Researcher: A tryptophan sits in a loop of the target, a bacterial DUF1905 domain-containing protein, and the binder is a nanobody that meets it there.

The target sequence is MIDLNYEFEAELWPYYFQTAVEGPAPATPWVFLTMPAEASDEIRFFKKTRTGFGSVKLTITIGATTWKTSGFPSKEHNAFIIPVKKDVRKAEGITLGDRVAVQVHVALDPF

The starting nanobody is DVQLQASGGGSVQAGGSLRLSCVASQNILDFLMMGWYRQVPGSQRERVALINLDDGRYAGSVEGRFTISRDNAKNSIYLQMNNLKPEDSAVYYCRAESADTYWGQGTQVTVSS

Predicted starting complex, target first:
């Protein structure tokens, strides 16, 4: 078991779908933050070839709230992006555009 | 490769209901999001409903009538379409998003007035 721990600040940003081609955007976009590129590279290095497109299960803490979710690879950001669900945003009083301190724990099978 | 198999289309009278299914060849928890799109001949493919790990989003024209859902054990998402209207007639496509975008084959929905 390989345990990776990261601390960083990240901005909450709105995930938009291809609105100009696919019609109007939803009224309430999903909210994401982006892992630093260096952390993303390290995770990809320790992660072997996998089915499931390189997503990674992680435990994330913002403020007093800790929850489990996934980091998803993003070619655009050259990094993993992480959804920040509504319940967490309510509990922490955070919204789009806020910069937040983030702690991430990733437990990887070494093989 | 990711395979998405869409089904459940058919013909129905206005006011009726249909349920679309999309089964993925892999664990759907690995997708950033999945969803349903539709296309009529001569038009661009348009977004109908999307679902991520937590919740769904809908096009305004279907909100309140359509419900997207997922069954992780069956690697499937569904679109429950209630109170169907003739303008809902289209080929419906399943989409899954990760680092790449994947599309299923379409399933035809036809709503008669």
């Amino acid at each position: 078991m390989i345990d990776l721990n990261y601390e960083f600040e990240a901005e909450l940003w709105p995930y938009y779908f291809q609105t100009a081609v696919e019609g109007p955007a939803p009224a309430t976009p999903w909210v994401f933050l982006t892992m630093p590129a260096e952390a993303s590279d390290e995770i990809r290095f320790f992660k072997k070839t996998r089915t499931g497109f390189g997503s990674v299960k992680l435990t994330i803490t913002i403020g007093a709230t800790t929850w489990k979710t996934s980091g998803f690879p993003s070619k655009e950001h050259n990094a993993f992006i992480i959804p920040v669900k509504k319940d967490v945003r309510k509990a922490e009083g955070i919204t789009l555009g806020d910069r937040v301190a983030v702690q991430v724990h990733v437990a990887l099978d070494p093989f | 490769d990711v395979q998405l198999q869409a089904s459940g289309g058919g013909s129905v009278q206005a006011g009726g209901s249909l349920r679309l299914s999309c089964v993925a060849s892999q664990n759907i928890l690995d997708f950033l999001m999945m969803g349903w799109y539709r296309q009529v001949p001569g038009s661009q493919r348009e977004r109908v409903a999307l679902i991520n790990l937590d919740d769904g989003r809908y096009a305004g024209s279907v909100e309140g009538r359509f419900t997207i859902s997922r069954d992780n054990a069956k690697n499937s998402i569904y679109l429950q379409m209630n109170n169907l209207k003739p303008e809902d007639s289209a080929v419906y496509y399943c989409r899954a998003e990760s680092a790449d975008t994947y599309w299923g084959q379409g399933t035809q929905v036809t709503v008669s007035s």

Numbering runs sequentially along each chain, with no antibody scheme. What kind of evidence do we have?

Modeller: Every structure and every change in binding here is computed, and none is measured. Each round is compared with the reference, the best design so far.

Researcher: What happens with S98V, in the binder's CDR3?

Modeller: It ranks far lower. The serine rests against the target's F53, and with valine no reliable binding arrangement emerges. A branched side chain may be awkward here, even beside an aromatic ring.

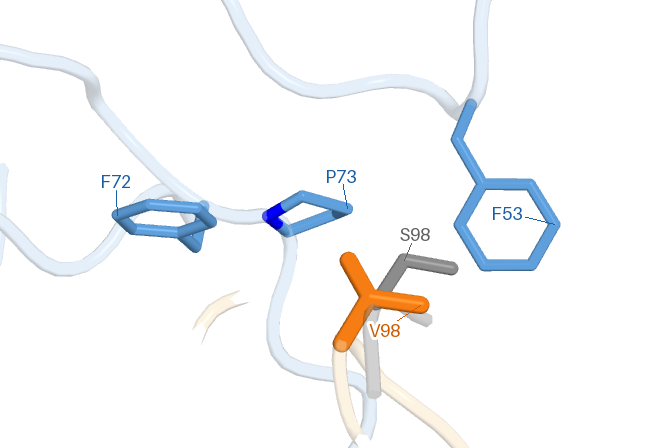
S98V near target F53, F72 and P73, with the old side chain gray, the new one orange and target residues blue. Here and below, any dashes link polar atoms that lie close in one sampled model; the text follows the consensus of the predictions, so the two can differ.

Researcher: And A99D, next door?

Modeller: That is predicted to be tolerated, with no real change in rank. Aspartate keeps alanine's contacts with target P73 and K75 and adds a hydrogen bond to the K75 backbone. Binder R45 also gains a backbone hydrogen bond with target E22. These bring no net benefit, so A99 stays.

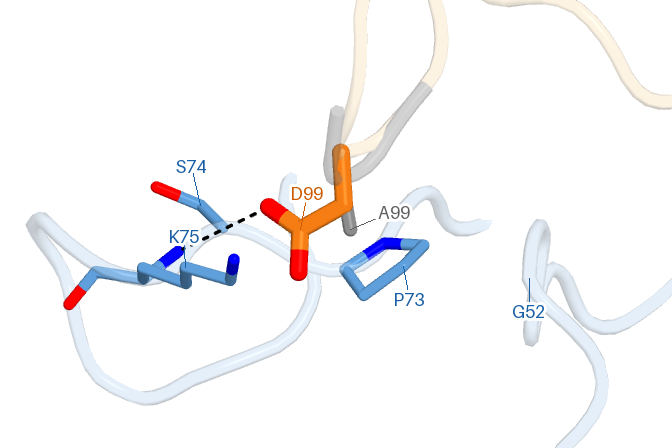
A99D with target G52, P73, S74 and K75.

Researcher: How does L50Y fare in CDR2?

Modeller: It is predicted to be severely damaging. Leucine lies against target F17, while the tyrosine variant cannot be placed with confidence. Its larger, rigid ring probably needs more room than is available.

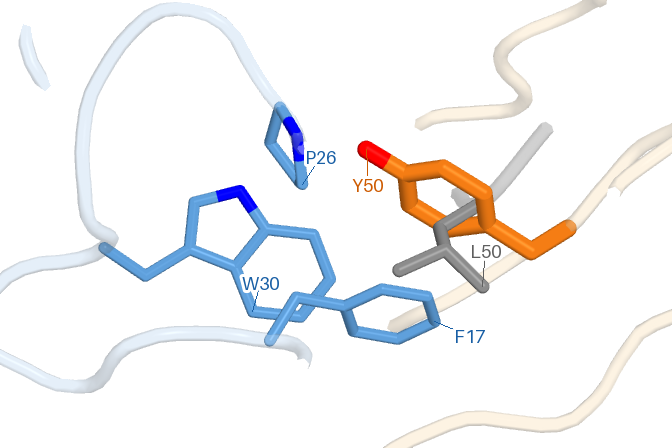
L50Y with target F17, P26 and W30.

Researcher: What about S98M?

Modeller: Methionine ranks much lower, with no dependable model of the complex. It is flexible and unbranched, so branching alone cannot explain both results at this position. Serine's small size or its hydroxyl may be what suits the spot beside target F53.

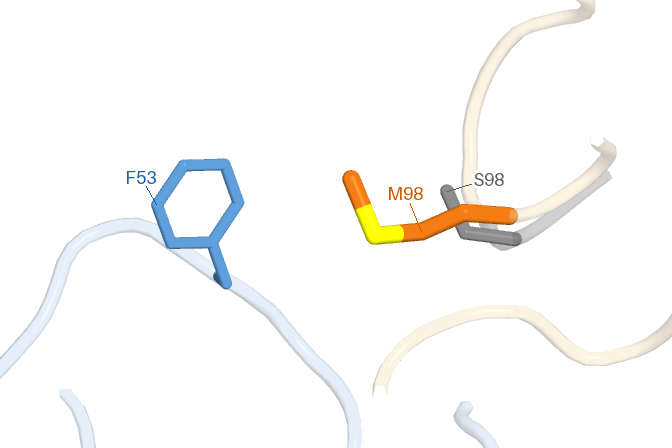
S98M beside target F53.

Researcher: What does D54V do in CDR2?

Modeller: The design drops far below the reference. Aspartate touches target K85, and with valine the binding mode becomes uncertain. Losing a negative charge near lysine could matter, as could a change in the loop's shape.

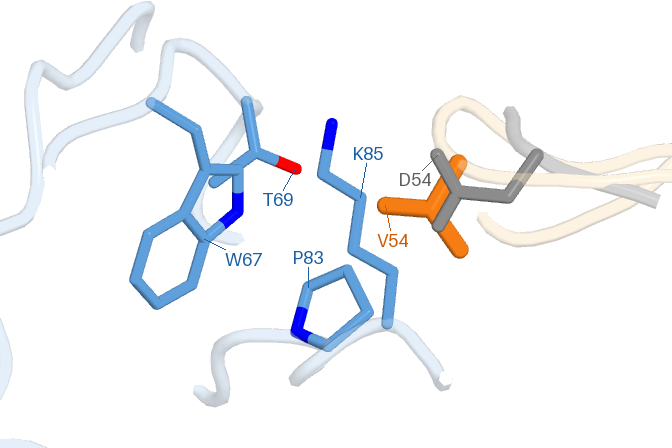
D54V with target W67, T69, P83 and K85.

Researcher: And L32E, in CDR1?

Modeller: The prediction is strongly damaging. Binder L32 nestles among the target's Y15, F32 and F72, and glutamate yields no convincing complex. Burying a carboxylate among aromatic rings would strip away its water with little in return.

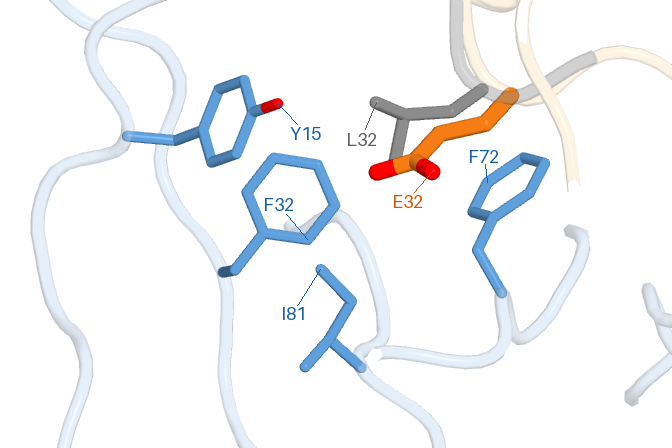
L32E with target Y15, F32, F72 and I81.

Researcher: Where does L53D, in CDR2, land?

Modeller: It ranks lower. The binder's leucine covers part of target F72, and the aspartate variant has no trustworthy placement. A short, charged group is presumably a poor partner for that ring.

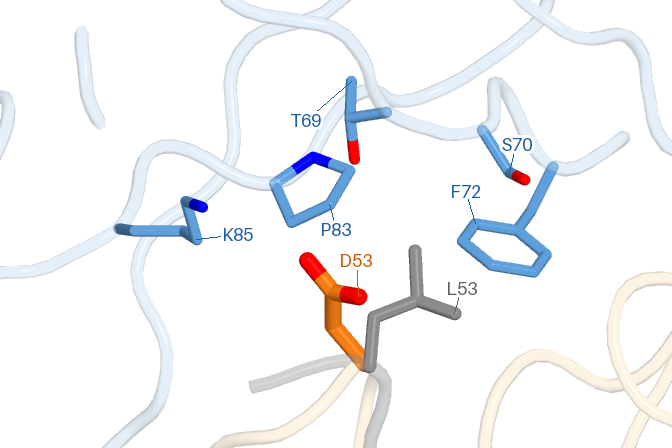
L53D with target T69, S70, F72, P83 and K85.

Researcher: What comes of M33Y, in CDR1?

Modeller: It ranks higher and becomes the reference. Methionine contacts target F17 and the loop tryptophan, W30. Tyrosine keeps both and reaches target Y15, while binder L50 now touches W30 too. The broad ring seems to fill this aromatic patch more completely.

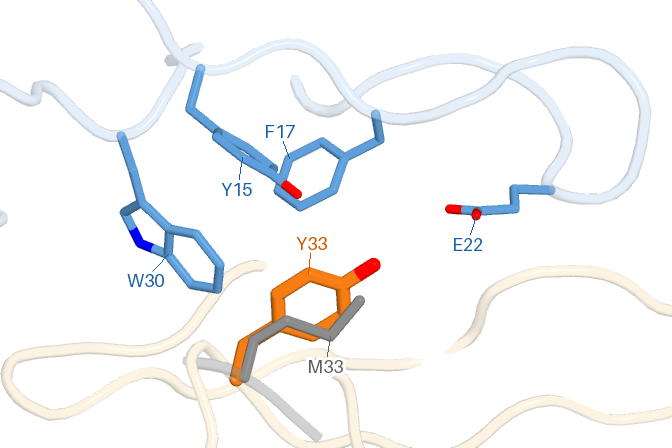
M33Y with target Y15, F17, E22 and W30.

Researcher: With Y33 in place, what about N52S in CDR2?

Modeller: That ranks far lower. Asparagine leans on target W30, and serine leaves the complex poorly defined. The shorter side chain may give up too much contact with the tryptophan.

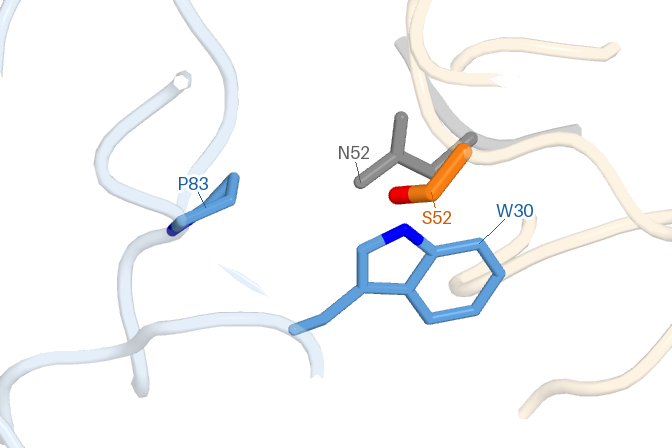
N52S with target W30 and P83.

Researcher: And Y33R?

Modeller: Arginine is predicted to be very damaging. The tyrosine's fit against target Y15, F17 and W30 gives way to an uncertain arrangement. Arginine can stack on rings, but this patch appears to prefer an uncharged, largely hydrophobic partner such as methionine or tyrosine.

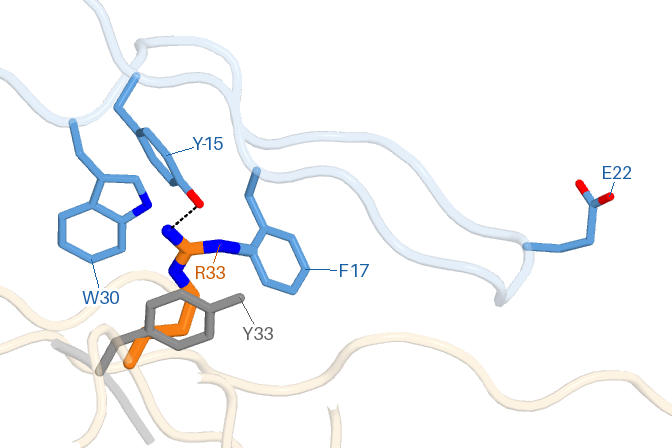
Y33R with target Y15, F17, E22 and W30.

Researcher: How does I51E, in CDR2, compare?

Modeller: It falls well down the ranking. Isoleucine only grazes target W30, so direct contacts do not explain why no credible complex remains. This position usually faces into a nanobody's core, where a charge could unsettle CDR2.

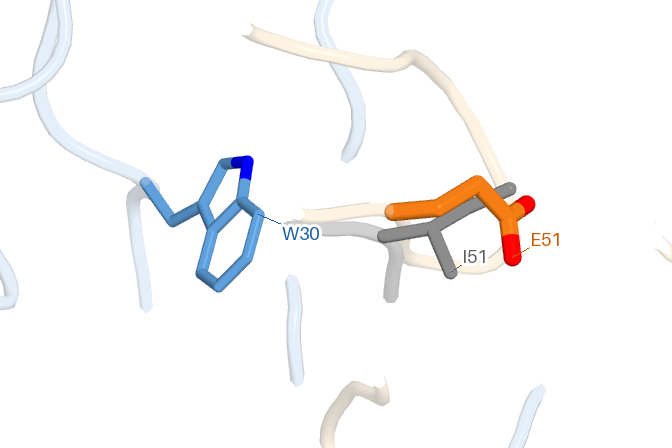
I51E near target W30.

Researcher: What about L29D, in CDR1?

Modeller: The rank is essentially unchanged. Leucine just brushes target S55 and F72, whereas aspartate forms a salt bridge with target K57. An exposed ion pair may only repay the cost of displacing water. L29 is kept.

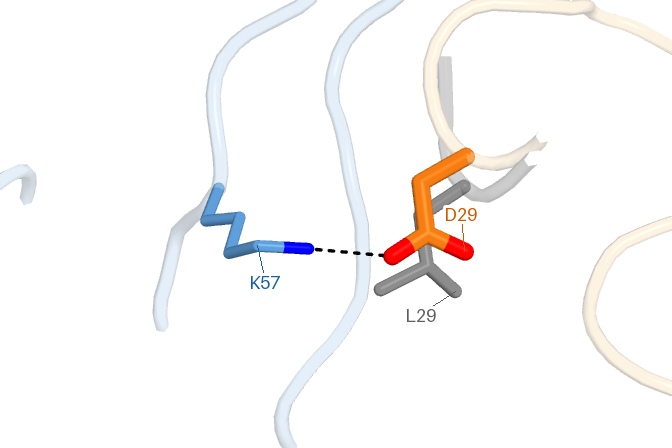
L29D with target K57.

Researcher: What does D54Q give?

Modeller: A much lower rank. Aspartate's contact with target K85 is replaced by no clear binding mode. Glutamine is polar yet fares badly, like valine, which suggests that aspartate's charge or its effect on the loop matters more than polarity alone.

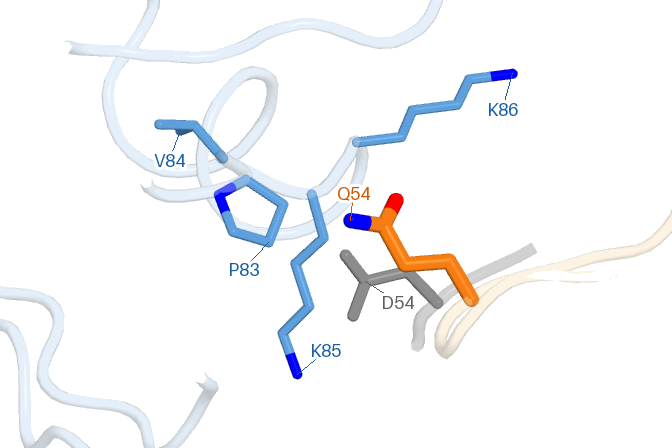
D54Q with target P83, V84, K85 and K86.

Researcher: And N52F?

Modeller: It is predicted to be damaging. Phenylalanine extends beyond asparagine's partner, target W30, to target F32, F72 and P83, but the nanobody shifts. Binder R57 gains contact with target F17, and binder A99 with target P73. Meanwhile binder Y37 loses its hydrogen bond and packing with target E22, and binder R47 loses a backbone hydrogen bond to the same residue. The ring seems to win local contact at the expense of the framework's grip.

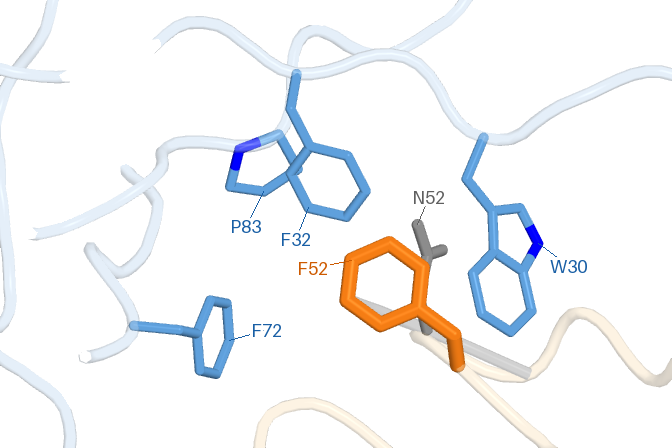
N52F with target W30, F32, F72 and P83.

Researcher: How about N52K?

Modeller: Lysine ranks far below the reference and has no reliable placement. Where asparagine meets target W30, it would probably push a positive charge into mostly nonpolar surroundings.

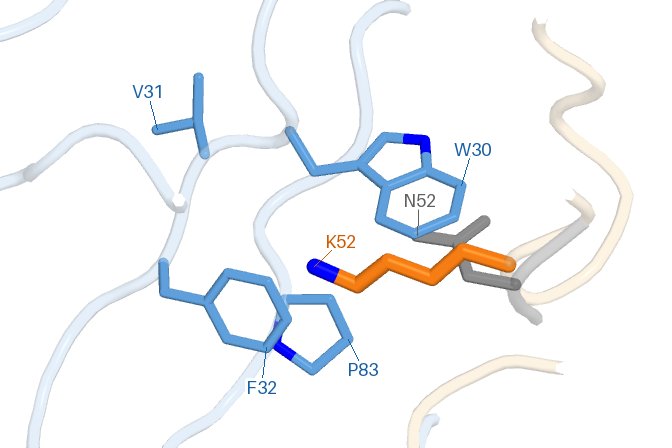
N52K, laid onto the earlier design's pose, with target W30, V31, F32 and P83.

Researcher: What happens with N52T?

Modeller: It is predicted to be heavily damaging, again without a well-defined complex. Like serine, threonine branches or ends close to the backbone and may not reproduce asparagine's contact with target W30.

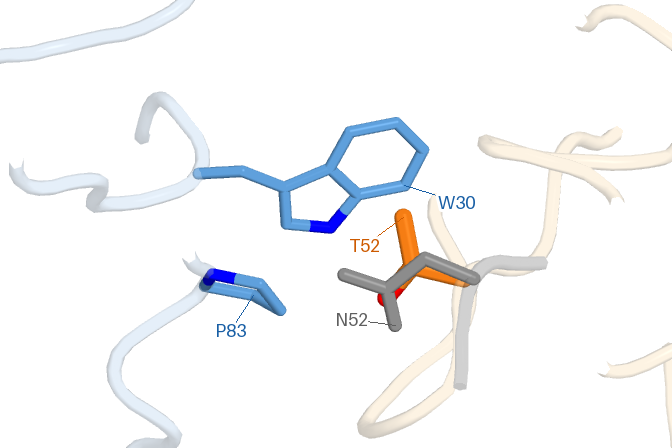
N52T with target W30 and P83.

Researcher: And D30A, in CDR1?

Modeller: The mutation is predicted to be tolerated, ranking about level. The binder's aspartate touches target F53 and hydrogen-bonds to target S55. Alanine gives up that bond, keeps F53 and touches target G52. The bond therefore looks dispensable, but with nothing gained, D30 stays.

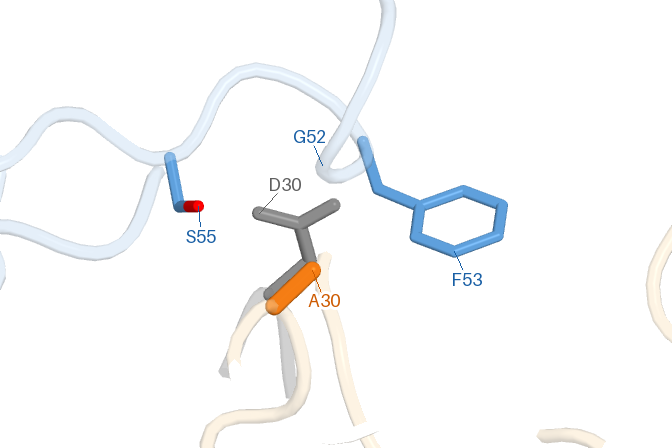
D30A with target G52, F53 and S55.

Researcher: What does N52L do?

Modeller: It is predicted to be advantageous and becomes the reference. Leucine keeps the contact with target W30 and adds target F32 and P83. Binder L29 gains a backbone hydrogen bond to target S55. The binder also loses D54's contact with target K85, D55's hydrogen bond to target W30 and S98's contact with target F53. Leucine plausibly offers more reach than serine or threonine, without lysine's charge or phenylalanine's bulk.

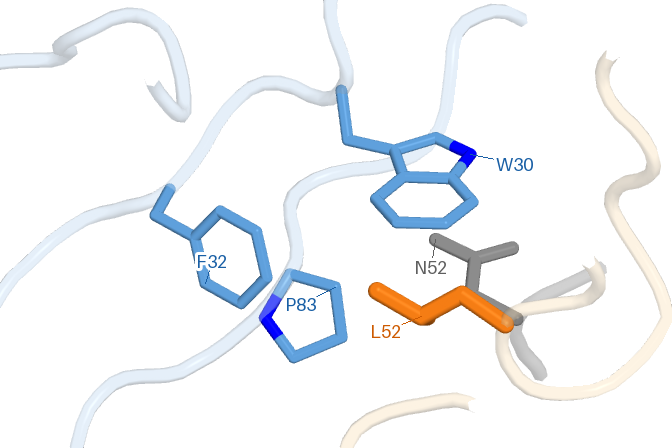
N52L with target W30, F32 and P83.

Researcher: Which design is best overall?

Modeller: The one carrying M33Y/N52L. It ranks far higher than the start, though its predicted interface is only moderately confident.

Its sequence is DVQLQASGGGSVQAGGSLRLSCVASQNILDFLYMGWYRQVPGSQRERVALILLDDGRYAGSVEGRFTISRDNAKNSIYLQMNNLKPEDSAVYYCRAESADTYWGQGTQVTVSS

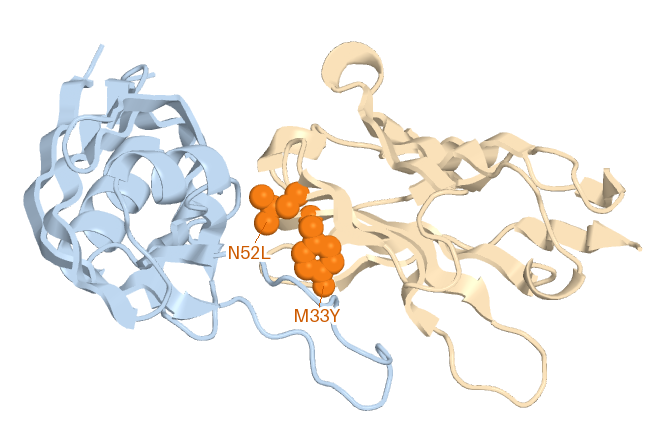
The whole final complex, with the target pale blue, the binder pale orange and the side chains that differ from the start as orange spheres.

Researcher: So what does this target want from a binder?

Modeller: The predictions favor closely fitted hydrophobic side chains on its aromatic surface. In the final model, binder Y33 lies against target Y15 and W30, and binder L52 against target W30, F32 and P83. Position 33 favors an uncharged ring, and position 52 a medium-sized aliphatic group. Leucines also suit binder position 32, among target Y15, F32, F72 and I81, position 50, against target F17 and W30, and position 53, on target F72.

Polar contacts surround that core. Binder R47 and R95 form salt bridges with target E22, which binder Y37 also touches. Binder D100 pairs with target K75, and binder R57 lies along target P26, T28 and W30. None of these binder residues is mutated here, so their importance is inferred from the models. Binder positions 29, 30 and 99 accept the changes tried, without benefit.

The predictions argue against introducing charge at binder positions 32, 33, 51, 52 and 53, large rings at 50 or 52, and short hydroxyl side chains at 52. They also favor keeping binder D54 and S98, although both lose their contacts in the final model. Extra contacts are not enough in themselves, and they appear most useful when they fill the space around target W30 without displacing the nanobody.